# Side-chain requirements of a minibinder against holo-[acyl-carrier-protein] synthase

The target is bacterial holo-[acyl-carrier-protein] synthase, the enzyme that attaches the phosphopantetheine arm to acyl carrier protein. Its binding site is largely helical, combining a hydrophobic patch with charged side chains and an adjoining loop.

Target sequence: MIIGLGIDLVEVPRIEKVLTKHQKRFLNRILTEKEKNAISRKRFIATYVAAYFATKEACSKALGTGLRGVSWKEMELLHEPSGKPFMRLHGRALERFKFLGGKRIHVSLSHERLYATAIVIIED

Starting 66-residue minibinder: QRRRREEEEAERQYNLRLAIRLLLGPNPTEEDAEELKREFEEEGDEELVERMEEELERMRRRRRRQ

Computed backbone of the complex, before any changes:
Amino acid sequence: MIIGLGIDLVEVPRIEKVLTKHQKRFLNRILTEKEKNAISRKRFIATYVAAYFATKEACSKALGTGLRGVSWKEMELLHEPSGKPFMRLHGRALERFKFLGGKRIHVSLSHERLYATAIVIIED
Amino acid sequence: QRRRREEEEAERQYNLRLAIRLLLGPNPTEEDAEELKREFEEEGDEELVERMEEELERMRRRRRRQ
């Protein structure tokens, strides 16, 4: 049974603007080391950062209310060798997932030059 | 010209709110926000300090209303 659902849509140019002044600080606050390494050689990192942020926003919505002090890094977006995205939760995000009775978490995302979007589903 | 200036200010404010959300996380504590404000103060970023003060005030009002 679906016990959590979130969707988010992010404008890439807005992420690009935010990154302009304080890129390293933003990346360090949003992304784990694995996530940063995954985009380290990409050209237009704003599209990838937007995709990561949209995914973490969707995940936060799927986990629901009552989630305090959670870092964006606690919702880690990874990829299988096939390229299939999956989420790994840590810390308070993981605790909330378990509290809800979560057993499986699904993610799908898409991004282009202008937009990134993601959906996250939590099943028991 | 006036309309364009208003749209540019609205865009700037939106981007600033997005920046703060990215730095604080989805559901920050007051302690998280106070720590981030201190970082901006040390950097001399007056605009971000002002924005952080507004965010802290919103958090405190919400807590009082429960």
């Amino acid at each position: 049974m679906i016990i959590g659902l979130g969707i988010d849509l992010v404008e890439v140019p807005r992420i690009e603007k935010v990154l302009t002044k304080h890129q390293k600080r933003f990346l360090n606050r949003i992304l784990t080391e694995k996530e940063k390494n995954a985009i380290s050689r990409k050209r237009f990192i704003a599209t990838y950062v937007a995709a990561y942020f949209a995914t973490k926003e969707a995940c936060s919505k799927a986990l629901g209310t009552g989630l305090r002090g959670v870092s964006w890094k606690e919702m880690e977006l990874l990829h299988e060798p096939s390229g299939k995205p999956f989420m790994r939760l840590h810390g308070r995000a993981l605790e909330r997932f378990k509290f809800l009775g979560g057993k499986r978490i699904h993610v799908s995302l898409s991004h282009e030059r202008l937009y990134a979007t993601a959906i996250v589903i939590i099943e028991d | 010209q006036r309309r364009r200036r208003e749209e540019e200010e609205a865009e700037r404010q939106y981007n600033l709110r997005l920046a703060i959300r990215l730095l604080l996380g989805p559901n920050p504590t007051e302690e998280d926000a106070e720590e981030l404000k201190r970082e901006f103060e040390e950097e001399g970023d007056e605009e971000l300090v002002e924005r952080m003060e507004e965010e802290l005030e919103r958090m405190r009002r919400r807590r009082r209303r429960q």

The binder lays its first helix across the target's Val18, Phe26 and Phe53, while the following loop meets Trp72 and the second helix faces Arg25 and Arg29. Every structure and outcome here is a computed prediction, with no laboratory measurement behind it. Each mutant is built on, and compared with, the working design, meaning the best so far. Mutations always refer to the binder.

## 1. Leu18Val

Introducing Leu18Val should make binding weaker. Leu18, in the first helix, rests against the target's Arg14, Val18 and Phe53, whereas the mutant has no reliable placement. Valine is shorter and less suited to a helix, so it may not reach across this patch.

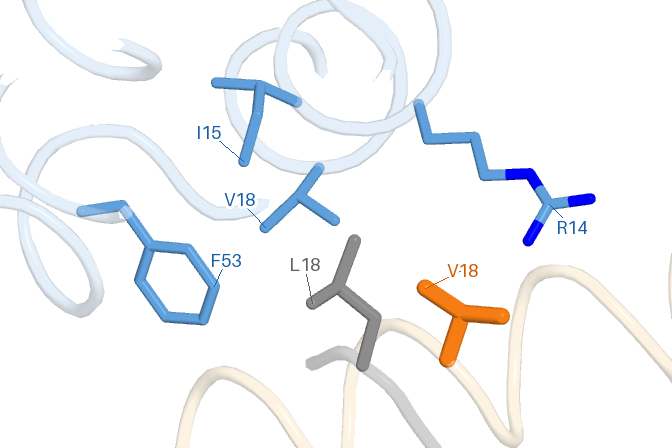
Leu18Val near target Arg14, Val18 and Phe53, with the old side chain gray, the new one orange and target residues blue. Each close-up shows one of several predicted models, with close polar atoms joined by dashes; the text follows the consensus of the predictions, so the two can differ.

## 2. Asn15Val

Should Asn15Val be adopted, the target is predicted to be held more tightly. This first-helix position trades a hydrogen bond to the target's Arg14 for packing against Arg14 and Lys17, whose long carbon stems plausibly suit a nonpolar neighbor. Binder Glu11 also gains a salt bridge to Lys17. Val15 is carried forward.

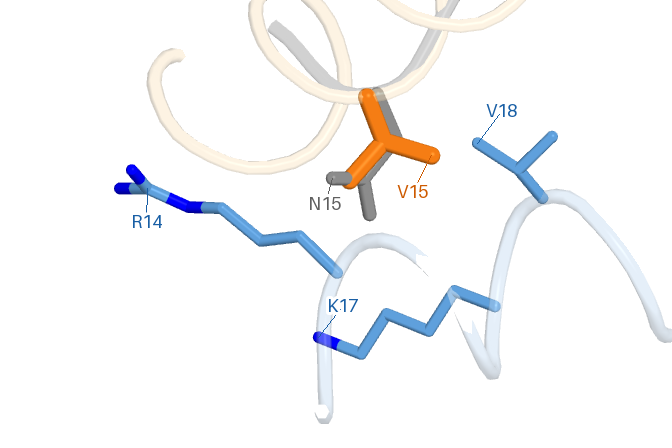
Asn15Val beside target Arg14, Lys17 and Val18.

## 3. Ala19Val/Arg21Thr

In the modelled complex, the Ala19Val/Arg21Thr mutant binds far less favorably than the working design. Binder Ala19 sits against the target's Val18 and Phe26, while Arg21 forms a salt bridge with Glu57 and packs against Trp72, with a backbone hydrogen bond as well. The mutant docks uncertainly, and either crowding by valine or the lost charge could be responsible.

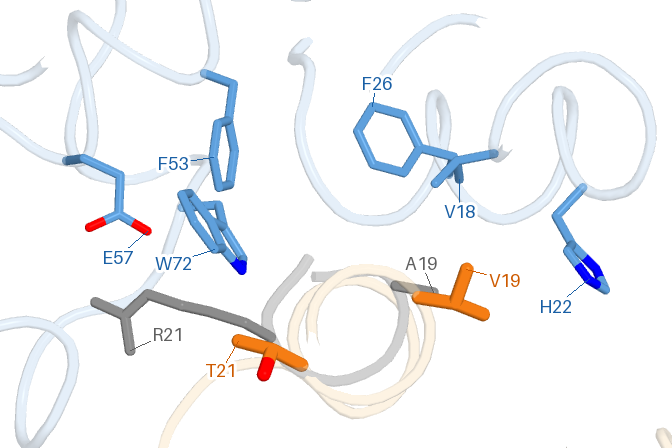
Ala19Val/Arg21Thr with target Val18, Phe26, Glu57 and Trp72.

## 4. Arg21Phe

Arg21Phe likely gives a much poorer binder, and no dependable pose emerges. Phenylalanine could in principle lie against the target's Trp72, but it cannot pair with Glu57. This single mutation suggests that the position needs arginine's combination of reach and positive charge.

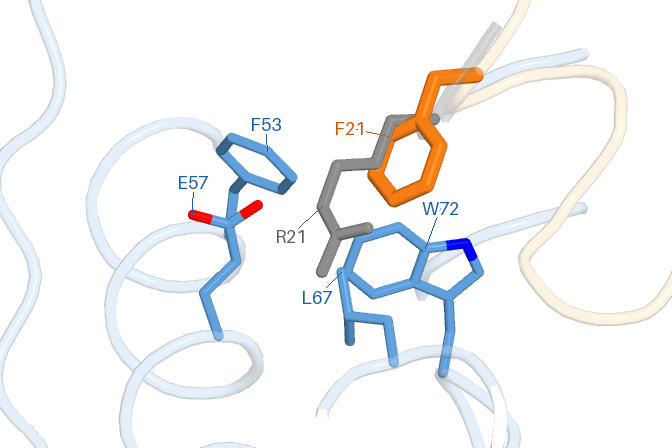
Arg21Phe near target Phe53, Glu57 and Trp72.

## 5. Leu23Pro/Glu39Arg

The binder with Leu23Pro/Glu39Arg is expected to underperform the working design badly. Leu23 touches the target's Arg25, Phe26 and Arg29, and second-helix Glu39 pairs with Arg25. The mutant's placement is unresolved. Proline may distort the end of the first helix, and the new arginine may be repelled by the target's arginines.

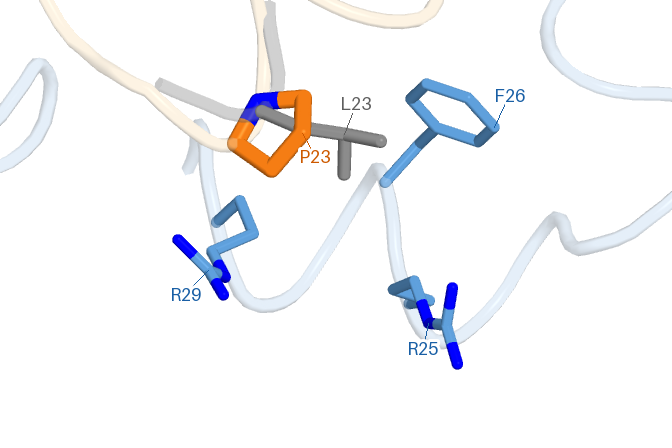
Leu23Pro, laid onto the earlier pose, with target Arg25, Phe26 and Arg29.

## 6. Arg21Met/Leu36Val

Adding Arg21Met/Leu36Val should weaken binding greatly, and the complex is poorly defined. Methionine keeps some of arginine's length but offers no charge to the target's Glu57. Binder Leu36 has no consistent target contact, although shortening it could disturb the binder's own fold.

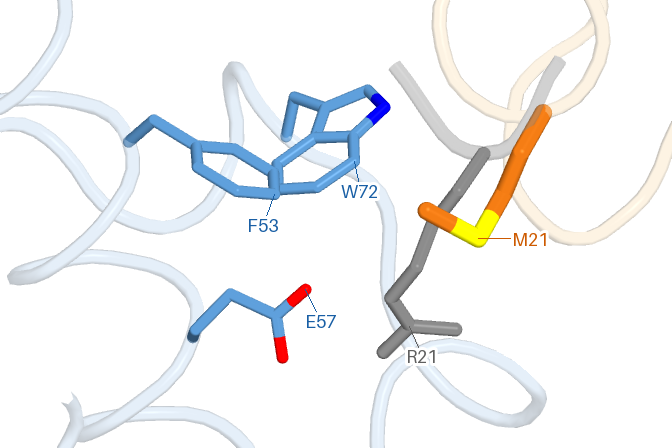
Arg21Met near target Phe53, Glu57 and Trp72.

## 7. Tyr14Phe/Pro26Lys

Should Tyr14Phe/Pro26Lys be adopted, the predicted hold on the target becomes far weaker. Binder Tyr14 lies against the target's Arg14, and Pro26, in the loop, against Val70 and Trp72. The mutant settles into no clear position. Losing proline's rigid ring seems more disruptive than losing a hydroxyl, but the two effects cannot be separated.

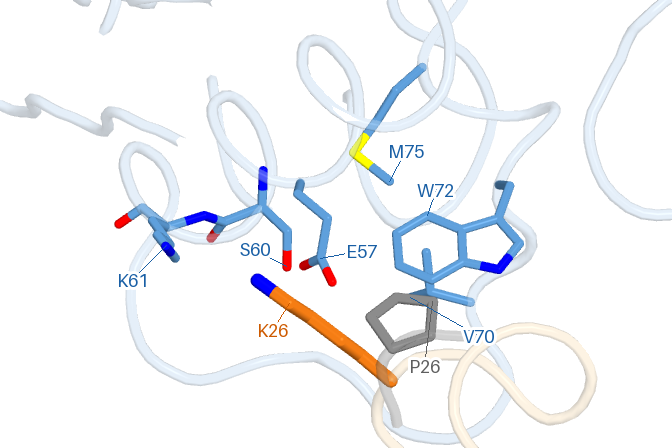
Pro26Lys, laid onto the earlier pose, near target Ser60, Val70 and Trp72.

## 8. Phe40Leu

In the modelled complex, the Phe40Leu mutant binds more favorably than the working design. Both side chains at this second-helix position only graze the target's Arg25, so contacts do not explain the gain. Leucine may fit better within the binder itself, and it is retained.

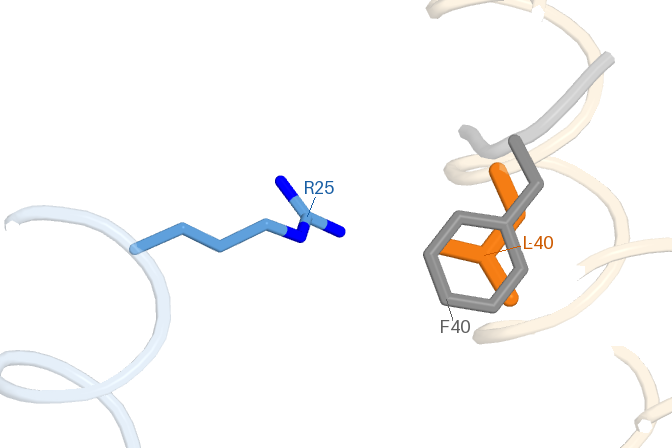
Phe40Leu beside target Arg25.

## 9. Asp32Ala

Asp32Ala likely leaves the binder about on par with the working design. The second helix loses a marginal contact with the target's Gly69, while binder Asp45 gains a hydrogen bond to His22. Asp32 appears to contribute little, and the mutation is not kept.

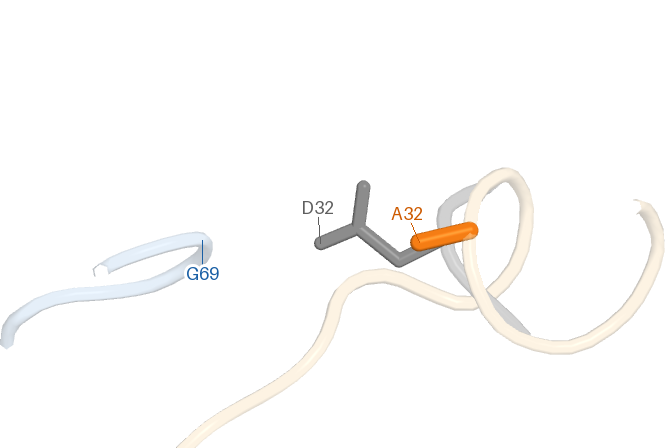
Asp32Ala beside target Gly69.

## 10. Leu18Arg/Ala19Glu

The binder with Leu18Arg/Ala19Glu is predicted to fall far short of the working design. The original residues cover the target's Val18, Phe26 and Phe53, and their replacements yield no trustworthy pose. Burying charges against this hydrophobic surface is probably costly, and the new arginine may also be repelled by the target's Arg14.

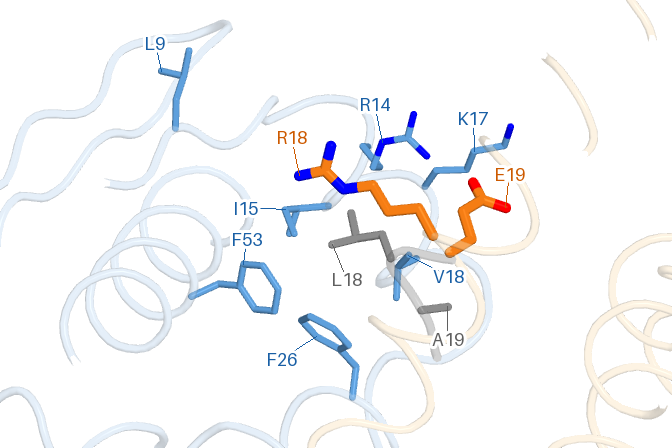
Leu18Arg/Ala19Glu with target Arg14, Val18, Phe26 and Phe53.

## 11. Arg21Ser/Glu43Asp

Introducing Arg21Ser/Glu43Asp should make binding much weaker. Serine merely brushes the target's Phe53, Glu57 and Trp72, without the salt bridge or backbone hydrogen bond. Asp43 preserves the pairing with the target's Arg25, and binder Asp45 switches from Lys21 to Arg25. The contacts point toward position 21, consistent with the earlier replacements there.

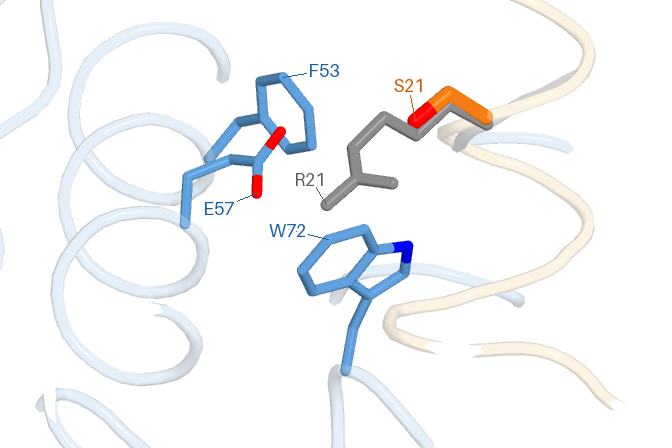
Arg21Ser near target Phe53, Glu57 and Trp72.

## 12. Glu39Val/Leu40Glu

Should Glu39Val/Leu40Glu be adopted, the target is expected to be held far more weakly. Valine forfeits salt bridges to the target's Arg25 and Arg29, and Glu40 restores only the former. Binder Leu23 also loses its packing against Arg29, as does Asn27 against Arg68. The exact placement of the acid seems to matter, though losing Leu40 may contribute.

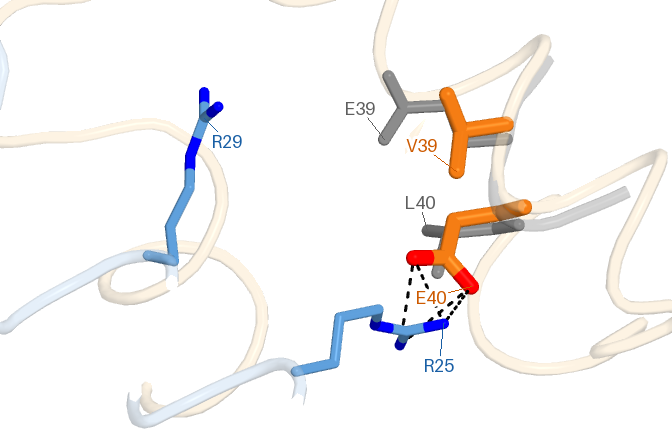
Glu39Val/Leu40Glu facing target Arg25 and Arg29.

## 13. Leu18Asp/Pro26Tyr

In the modelled complex, the Leu18Asp/Pro26Tyr mutant binds much less favorably, and the binder shifts. Asp18 pairs with the target's Arg14 but leaves Val18 and Phe53. Tyr26 abandons Val70 and Trp72 for Lys61 and a backbone hydrogen bond to Glu57. The new contacts apparently cannot make up for the lost hydrophobic packing.

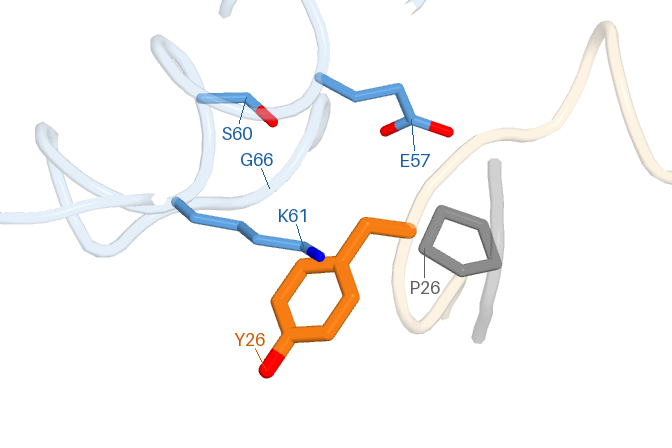
Pro26Tyr, with the old binder laid onto the new pose, near target Glu57, Ser60 and Lys61.

## 14. Tyr14Arg/Leu22Met

Tyr14Arg/Leu22Met likely gives a better binder than the working design. Met22 keeps leucine's contacts with the target's Val18, Phe26, Ile30, Phe53 and Trp72 and adds Ile15, which binder Leu18 now touches too. Binder Arg14 packs against the target's Arg14 despite their like charges. Flexible methionine may fill the patch more completely, but neither mutation is tested alone. Both are carried forward.

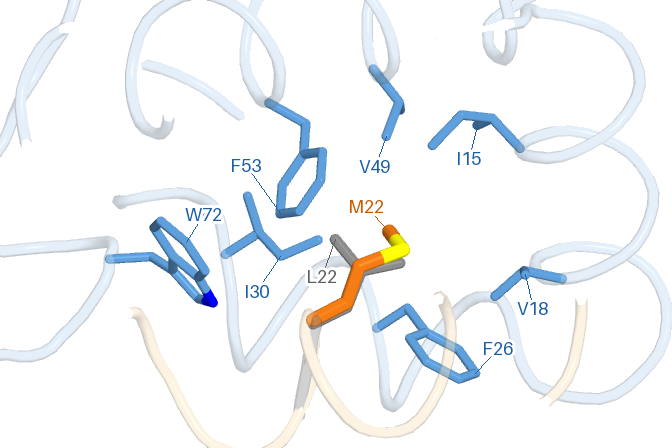
Leu22Met among target Ile15, Val18, Phe26, Ile30 and Phe53.

## 15. Glu11His

The binder with Glu11His is predicted to underperform the working design. In the first helix, glutamate forms salt bridges to the target's Arg14 and Lys17, while histidine only packs against and hydrogen-bonds to Lys17. Those charge pairs seem to outweigh any repulsion from the target's nearby Glu11.

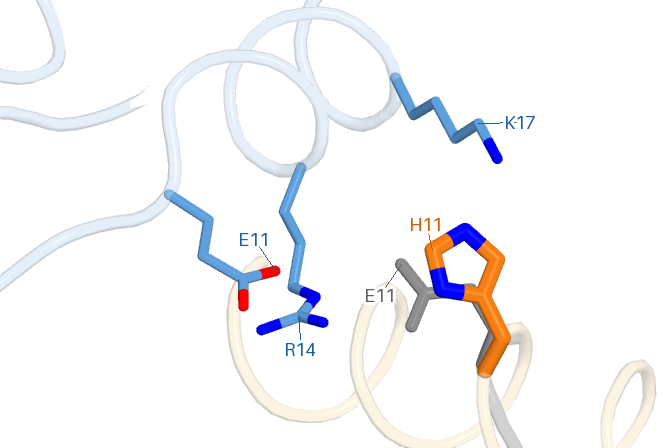
Glu11His near target Glu11, Arg14 and Lys17.

## 16. Pro26Leu/Asn27Gln

Adding Pro26Leu/Asn27Gln should weaken binding sharply. Binder Pro26 rests on the target's Ser60 and Trp72, while Asn27 touches Arg68 and forms a backbone hydrogen bond with Gly69. Neither replacement keeps a stable contact, the binder moves, and its Glu39 loses the salt bridge to Arg29. The loop's shape probably helps position both helices.

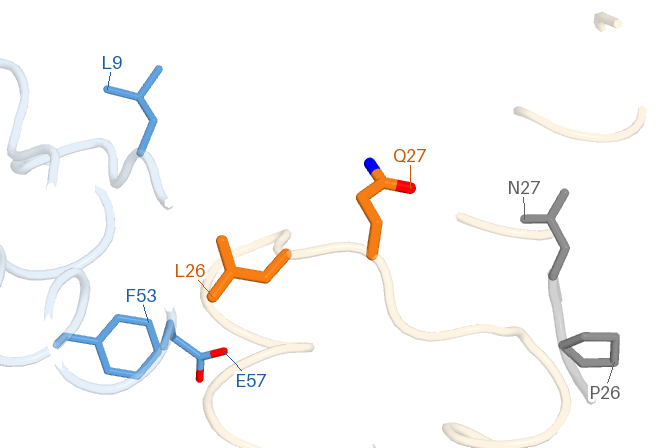
Pro26Leu/Asn27Gln, with the old binder laid onto the new pose, near target Leu9, Phe53 and Glu57.

## 17. Leu18Met/Gly25Leu

Should Leu18Met/Gly25Leu be adopted, the predicted grip on the target is far weaker, with no convincing pose. Binder Leu18 fits against the target's Arg14, Ile15, Val18 and Phe53, while Gly25 skims Val70 and Trp72. Methionine may fit less snugly, or the loop may need backbone angles that only glycine readily adopts.

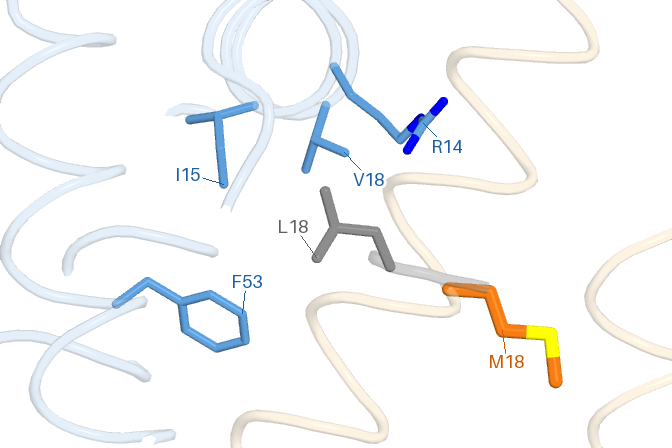
Leu18Met, laid onto the earlier pose, with target Arg14, Ile15, Val18 and Phe53.

## 18. Glu11Ser/Met22Leu

In the modelled complex, the Glu11Ser/Met22Leu mutant binds far less favorably and has no well-defined placement. Serine cannot form salt bridges to the target's Arg14 and Lys17, and leucine may give up methionine's reach to Ile15. Earlier working designs tolerate Leu22, which casts suspicion on the lost acid, although those designs also carry Tyr14.

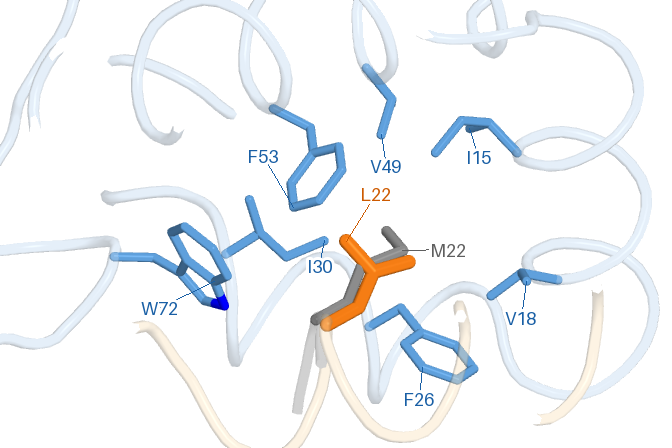
Met22Leu among target Ile15, Val18, Phe26 and Phe53.

## What the target asks of a binder

The best design carries Tyr14Arg/Asn15Val/Leu22Met/Phe40Leu. It is predicted to bind far better than the starting design, through a confidently modelled interface.

Final sequence: QRRRREEEEAERQRVLRLAIRMLLGPNPTEEDAEELKRELEEEGDEELVERMEEELERMRRRRRRQ

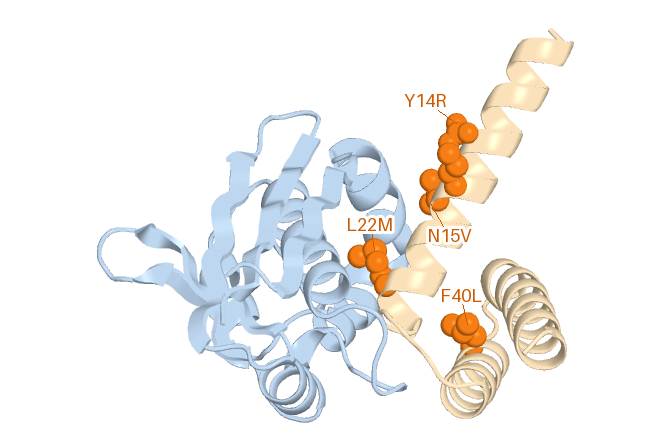
The final complex, with the target pale blue, the binder pale orange and side chains that differ from the start as orange spheres.

The predictions favor a nonpolar face on the binder's first helix. Leu18, small Ala19, Met22 and Leu23 together cover the target's Ile15, Val18, Phe26, Ile30 and Phe53, while Val15 lies against Lys17 and Val18 at the edge. Leucine is also preferred to phenylalanine at binder position 40, for reasons the contacts leave unclear.

Around this core, the predictions favor well-placed complementary charges. Binder Arg21 pairs with the target's Glu57 and rests on Trp72, binder Glu11 meets Arg14 and Lys17, and the acids at positions 39, 43 and 45 face Arg25 and Arg29. The loop of Gly25, Pro26 and Asn27 appears best left intact, though its residues are only changed in paired mutations.

The clearest changes to avoid are shortening Leu18, replacing Arg21 and removing the charge of Glu11. The paired mutants also argue, less directly, against charges on the hydrophobic face, proline in the first helix and loss of the acid at position 39.